# Mutations in a minibinder against hydrogenase maturation factor

The target was hydrogenase maturation factor.

Target sequence: MLKRFTYRGYDVEIEATEREGDTLGPRVLVGMSIVRTRDGEVLFLEAPIRMLPAGKTITRELAIEYRRDEARRRIDNSLS

Starting binder sequence: VDDADVFGRFFLRQVRRRARRRRGASLQDLAAEVIAEMRDPLAKDYARALLPASPEEAELIQEVFFRYPRGRLRRRGIIEEAARRLRELARRR

Folding the sequences together gives this model.
């Protein structure tokens, strides 16, 4: 599942991929990129890693929601 | 569990984005720049293992990024196919 959006002059891409689960529960791998729209300068680049939120069952939709919020915070902080 | 294909797809997409902005730059240089911008040391090591080590791998990467129209790459899943082929070639080493 790939989600793209823009926020305050940055392009955000979030990819959440579901894999076969294990004893820790469902496996969702999440990668994210945040780049400035005007020139492509990278603010943040994180390769797909397993998301394990404490006390919750992770889904692709939930993972994308968490990363969307993180992306907004990172962009806001960079512009402060 | 083998997650190399998920990683490879992500990595190739990042290299392709840079190639669109800087035509004529070497793929090796663009890949090195993507690796330098990753935050996780394990991800960096994984990406270095996926760098082309043979003419076959270099040709595949060049084919993906410079020969296909951008719209066709997205519609046909060609990035996903290239990631799968790179993973297969890497296993042979």
């Amino acid at each position: 599942m790939l989600k793209r959006f823009t926020y305050r002059g940055y392009d955000v891409e979030i990819e959440a991929t579901e894999r076969e689960g294990d004893t820790l529960g469902p496996r969702v791998l999440v990668g994210m990129s945040i780049v400035r729209t005007r020139d492509g300068e990278v603010l943040f680049l994180e390769a797909p890693i397993r998301m394990l939120p404490a006390g919750k069952t992770i889904t692709r939709e939930l993972a994308i929601e968490y990363r969307r919020d993180e992306a907004r915070r990172r962009i806001d902080n960079s512009l402060s | 569990v083998d997650d190399a294909d998920v990683f490879g797809r992500f990595f190739l997409r990042q290299v392709r984005r840079r190639a669109r902005r800087r035509r004529g730059a070497s793929l090796q240089d663009l890949a090195a720049e993507v690796i330098a911008e990753m935050r996780d040391p394990l991800a960096k090591d994984y990406a270095r293992a996926l760098l082309p080590a043979s003419p076959e791998e270099a040709e595949l990467i060049q084919e993906v990024f410079f020969r296909y129209p951008r719209g066709r790459l997205r519609r046909r899943g060609i990035i996903e196919e290239a990631a799968r082929r790179l993973r297969e070639l890497a296993r042979r080493r």

All structures and binding outcomes described here came from computation, not from measurement.

## 1. F10W

F10W, in the binder's first helix, was predicted to improve binding. The phenylalanine had rested against target G31 and the stretch from L45 to P48, where a strand runs into a loop. Tryptophan kept that stretch, though not G31. Elsewhere, binder R13 settled against target E13 and binder M38 against target L45, while binder R9 lost its salt bridge to E15 and its hydrogen bond to T17. The broader ring may have covered the patch well enough to outweigh those losses. This became the working design.

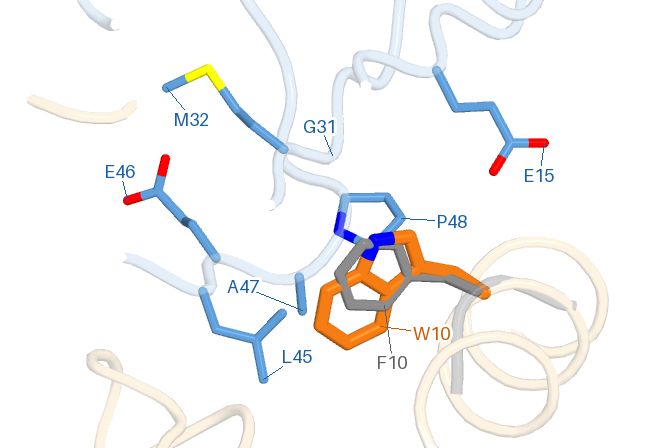
F10W, with the old side chain in gray, the new one in orange, and target E15, G31, M32 and L45 to P48 in blue. Dashes in these pictures mark polar contacts in a single prediction; the text goes by what most predictions agree on, which may be fewer bonds.

## 2. R13M

Computed binding went down with R13M, one turn farther along helix 1. Arginine had formed salt bridges with target strand residues E13 and E15, whereas methionine only grazed them. The mutation removed a positive charge near target R4, and binder R17 picked up a bridge to E13, but apparently neither made up for the lost pairing. R13 was retained.

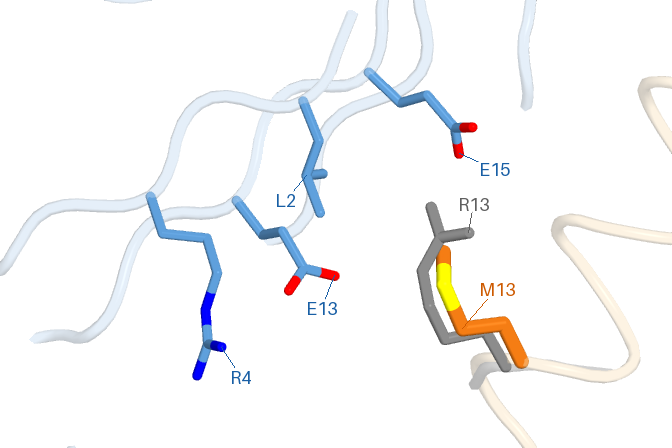
R13M beside target L2, R4, E13 and E15.

## 3. D3E

D3E, near the start of helix 1, was predicted to be harmful. Aspartate had paired with the target's loop arginines R19 and R27 while leaning on L29. Glutamate lay against R19 and L29 but made neither salt bridge. Since the charge was unchanged, the extra methylene probably put the carboxylate out of position. Binder F7 and L42 gained contact with target I49, but this did not rescue the design, and D3 stayed.

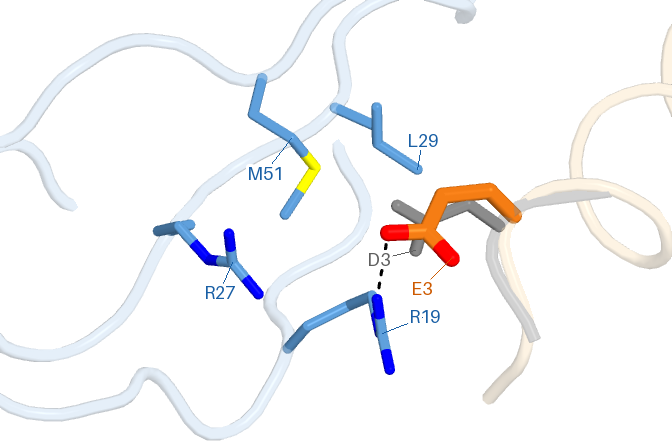
D3E with target R19, R27, L29 and M51.

## 4. D2E

D2E, at the neighboring position in helix 1, left computed binding about level. Aspartate had only brushed target R19. Glutamate made a backbone hydrogen bond to that residue and a salt bridge to R27. Such bonds at a helix end may yield little once the costs of shedding water and ordering a flexible side chain are paid. The mutation was not carried forward.

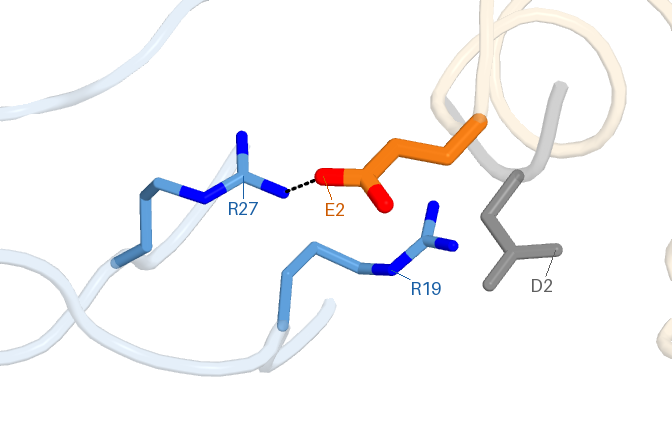
D2E near target R19 and R27.

## 5. L51A

L51A, in binder helix 3, was predicted to be harmless, though no better. Neither leucine nor alanine held a lasting contact with the target, so shortening the side chain took nothing directly from the interface. The working design kept L51.

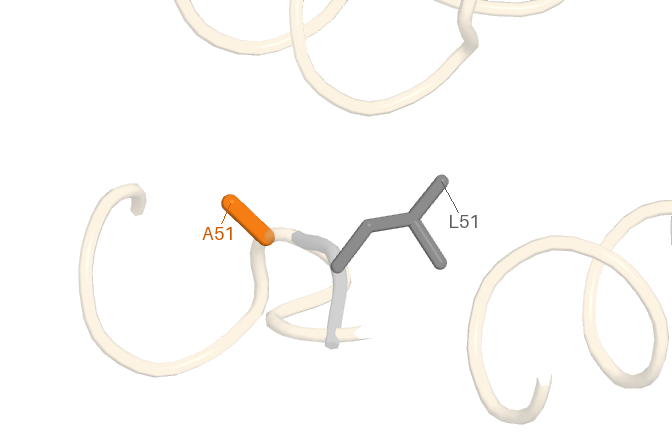
L51A, with the old binder overlaid on the new pose and no target residue near enough to draw.

## 6. Y68W

Computed binding hardly moved with Y68W, in a binder loop. Tyrosine had no persistent partner on the target, and tryptophan only skimmed target R50. An indole ring can stack favorably with arginine, but this encounter was presumably too glancing to matter. Y68 remained.

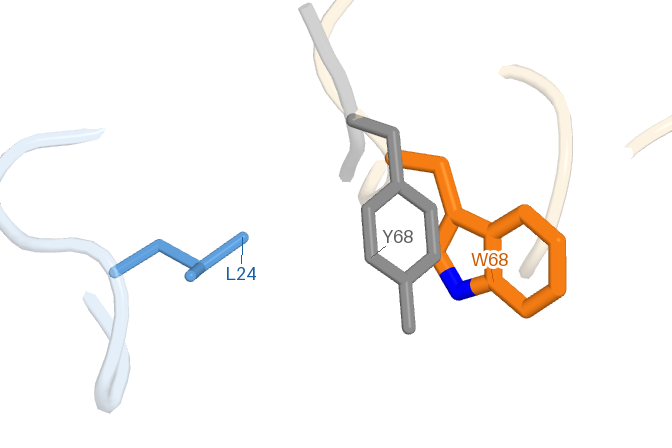
Y68W shown with target L24.

## 7. F65Y

F65Y, which added a hydroxyl to a ring in binder helix 4, was predicted to be helpful. Neither residue engaged the target consistently, so the contacts did not explain the gain. The mutation joined F10W in the working design.

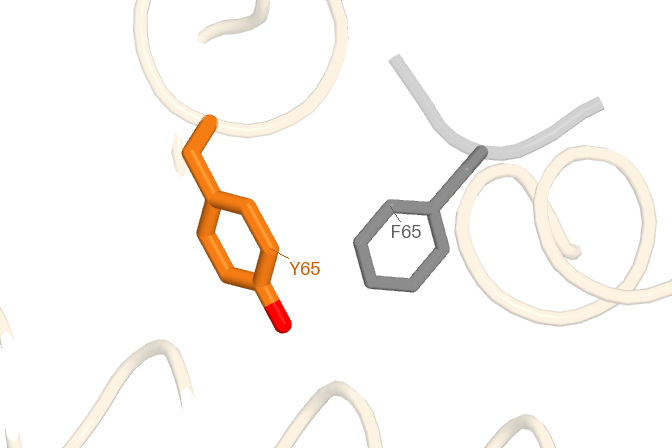
F65Y, with the old binder superimposed on the new pose and no target residue within drawing range.

## 8. A31M

A31M, in binder helix 2, was predicted to have essentially no effect on binding. Methionine offered more nonpolar surface than alanine, but neither made a stable contact with the target, which probably left that surface with nothing to contribute. The working design was unchanged.

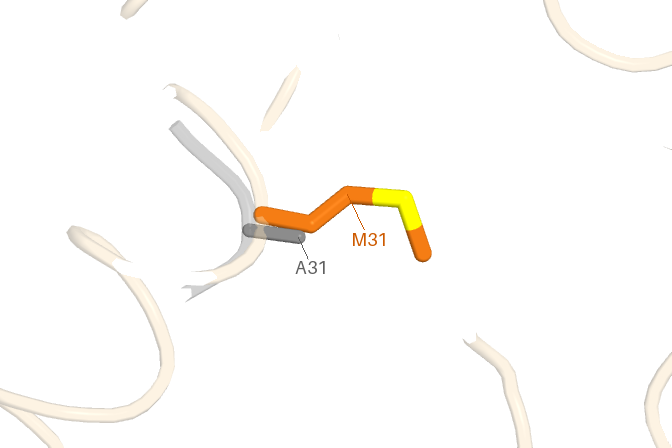
A31M, with no target residue close enough to appear.

## 9. Q14F

Q14F, in helix 1, was predicted to impair binding. Glutamine had rested on target L45, and phenylalanine touched both L45 and the strand residue S33. Its neighbors changed partners as well. Binder R17 gained a bridge to target E13 but took over from binder R13 as the charge close to target R4. Binder R21 lost its hydrogen bond to the backbone of target T37 and its contact with D39. Making room for the rigid ring may have cost more along the helix than it gained locally. Q14 was kept.

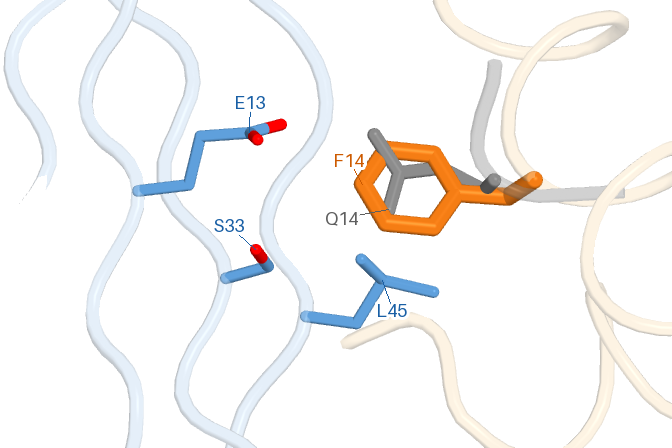
Q14F among target E13, S33 and L45.

## 10. R21L

Computed binding went down sharply with R21L, toward the far end of helix 1. Arginine had reached a target loop, hydrogen bonding to the backbone of T37 and lying against D39 and G40. Leucine scarcely reached D39 and G40, and the binder shifted on the target.

Binder D3 lost its bridge to target R27, and target L45 lost both its contact with binder M38 and its backbone hydrogen bond with binder R39. New interactions, including a salt bridge from binder D40 to target R50, did not compensate. Leucine was plausibly too small to hold a loop contact that helped set the whole pose. The mutation was dropped.

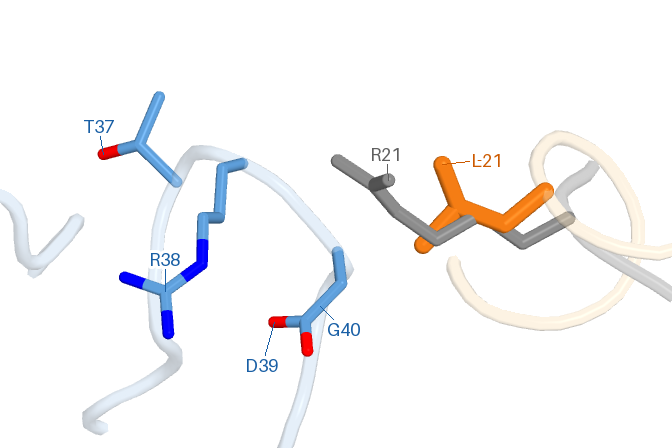
R21L next to target T37, R38, D39 and G40.

## 11. R13T

R13T, in helix 1, was predicted to be very harmful. Threonine made only marginal contact with target E13, and the arginine's bridges to E13 and E15 disappeared. As with methionine, binder R17 paired with E13 without restoring computed binding. Both results suggested a need for a long, positively charged side chain. Threonine's short reach and its β-branching, which suits helices poorly, may have added to the penalty. R13 again stayed.

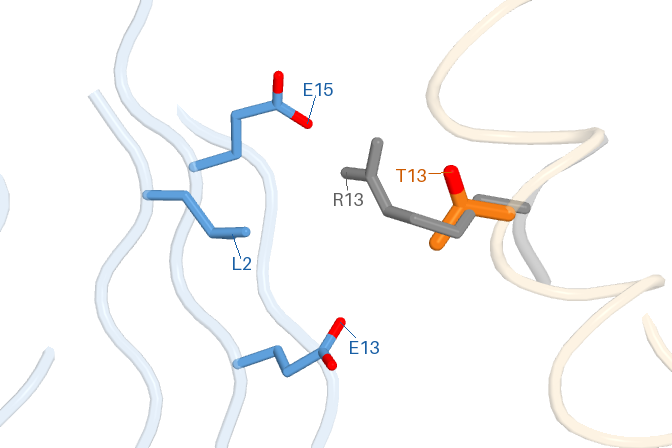
R13T with target L2, E13 and E15.

## 12. V6A

V6A, also in helix 1, was predicted to impair binding severely. Valine had nestled among target T17, R19, L29 and P48, of which alanine reached only P48. Binder D3 also lost its bridge to target R27, although binder R13 and R17 gained contacts farther along. Valine's branched side chain seemed both to fill this patch and to steady the charge pairing beside it. The working design retained V6.

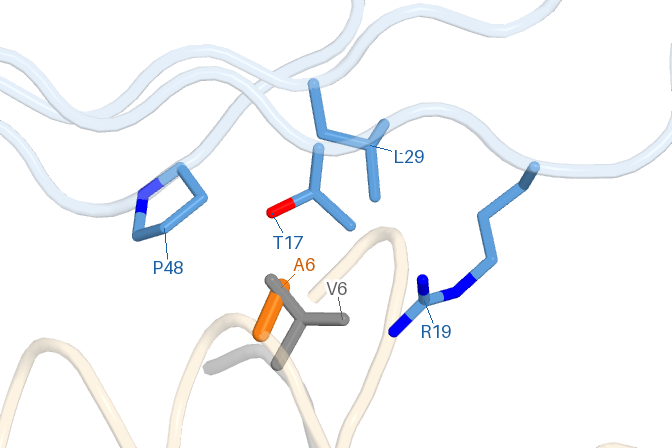
V6A amid target T17, R19, L29 and P48.

## 13. P52G

Computed binding went up with P52G, in binder helix 3. Neither residue had a sustained contact with the target, so the interface offered no direct explanation. Replacing proline frees the backbone and restores an amide hydrogen, which might have let the helix settle differently. P52G was carried forward with F10W/F65Y.

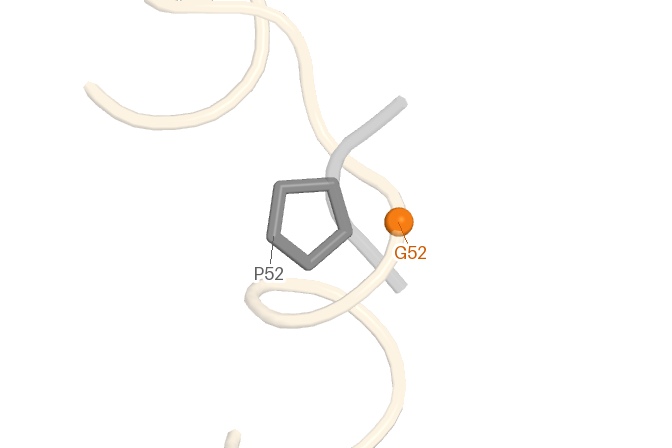
P52G, with the old binder laid over the new pose and no target residue near enough to show.

## 14. A43I

A43I, in binder helix 3, was predicted to be strongly harmful. Alanine had lightly touched target loop residue A47, and isoleucine pressed against it. Binder R13 also gained contact with target E13, and binder R17 a hydrogen bond to target S33. These additions did not account for the decline. One possibility was that a bulky, β-branched residue strained a spot with room only for a small one. A43 was kept.

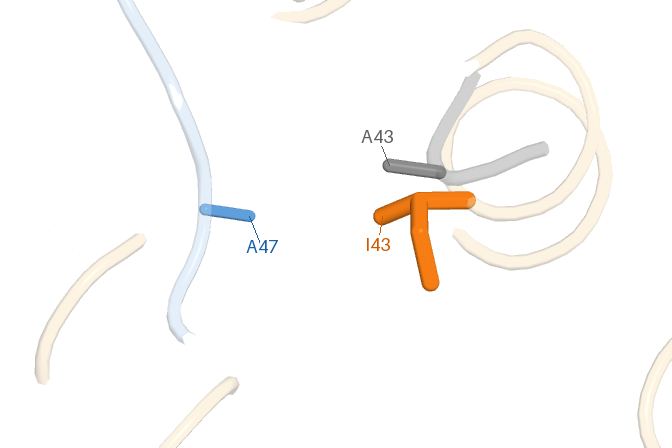
A43I beside target A47.

## 15. D3Y

With D3Y, in helix 1, computed binding went down steeply. Tyrosine lay against target L29 and P48 but gave up the aspartate's salt bridges to R19 and R27. Glutamate had lost the same bridges, so both designs suggested that added packing here could not replace a well-placed carboxylate. D3 remained in the working design.

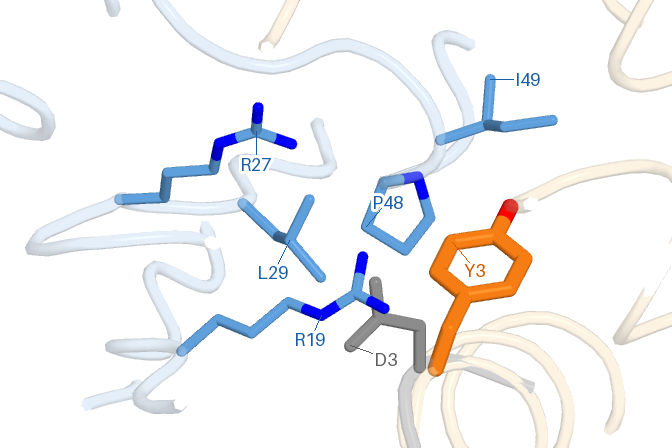
D3Y with target R19, R27, L29, P48 and I49.

## 16. R21W

R21W, in helix 1, was predicted to improve binding. In the working design, arginine had lain against target D39 and G40 and hydrogen bonded to the backbone of D39. Tryptophan gave up that bond but spread across R38, D39 and G40, while binder R13 gained contact with target E13. Together with R21L, this suggested that reaching and covering the loop mattered more than charge or hydrophobicity alone. The mutation was kept.

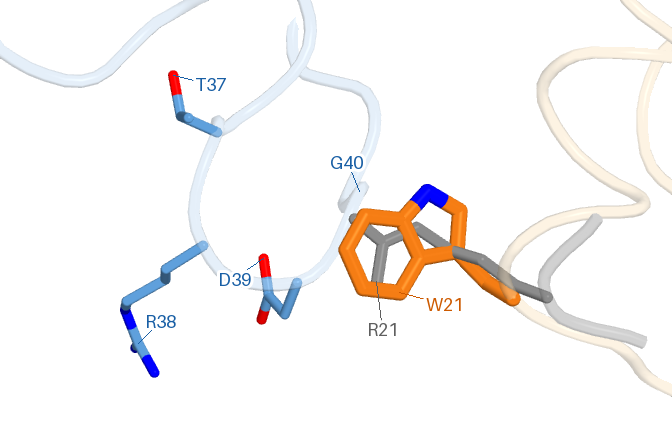
R21W against target T37, R38, D39 and G40.

## The final design

The best design overall carried F10W/R21W/P52G/F65Y. It was predicted to bind far better than the starting design, and its interface was modelled with confidence.

Final binder sequence: VDDADVFGRWFLRQVRRRARWRRGASLQDLAAEVIAEMRDPLAKDYARALLGASPEEAELIQEVYFRYPRGRLRRRGIIEEAARRLRELARRR

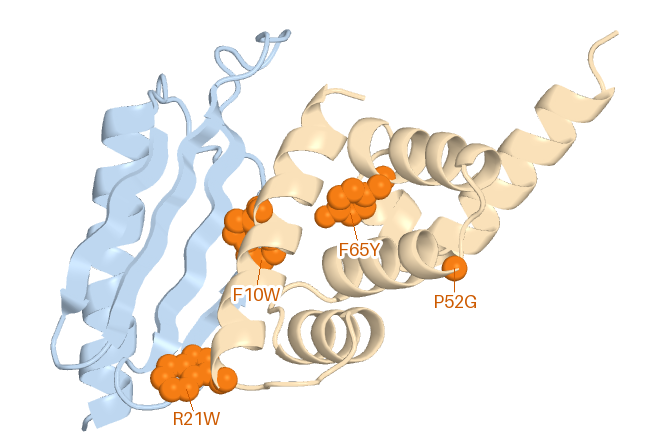
The whole final complex, with the target in pale blue, the binder in pale orange and the side chains that differ from the start as orange spheres.

## What the predictions favored

Binder helix 1 carried most of the interface. The predictions favored aspartate at position 3, paired with target R19 and R27, and arginine at position 13, paired with target E13 and E15. Between them, they preferred valine over alanine at position 6, against target T17, L29 and P48, and tryptophan at position 10, across target G31 and L45 to P48. Position 21 called for a side chain large enough to cover the target loop at R38 to G40, with tryptophan the best of those tried.

Binder F7, Q14, R17, E37 and M38 supplied further packing, and binder R39 made a backbone hydrogen bond with target L45, although of these only Q14 was varied. Away from the interface, binder G52 and Y65 were favored for reasons the contacts did not reveal.

The predictions argued against lengthening or neutralizing binder D3, shrinking V6, removing the charge of R13, or placing leucine at position 21. They also disfavored phenylalanine at position 14 and isoleucine at position 43, where a bulkier side chain touched more of the target yet lowered computed binding.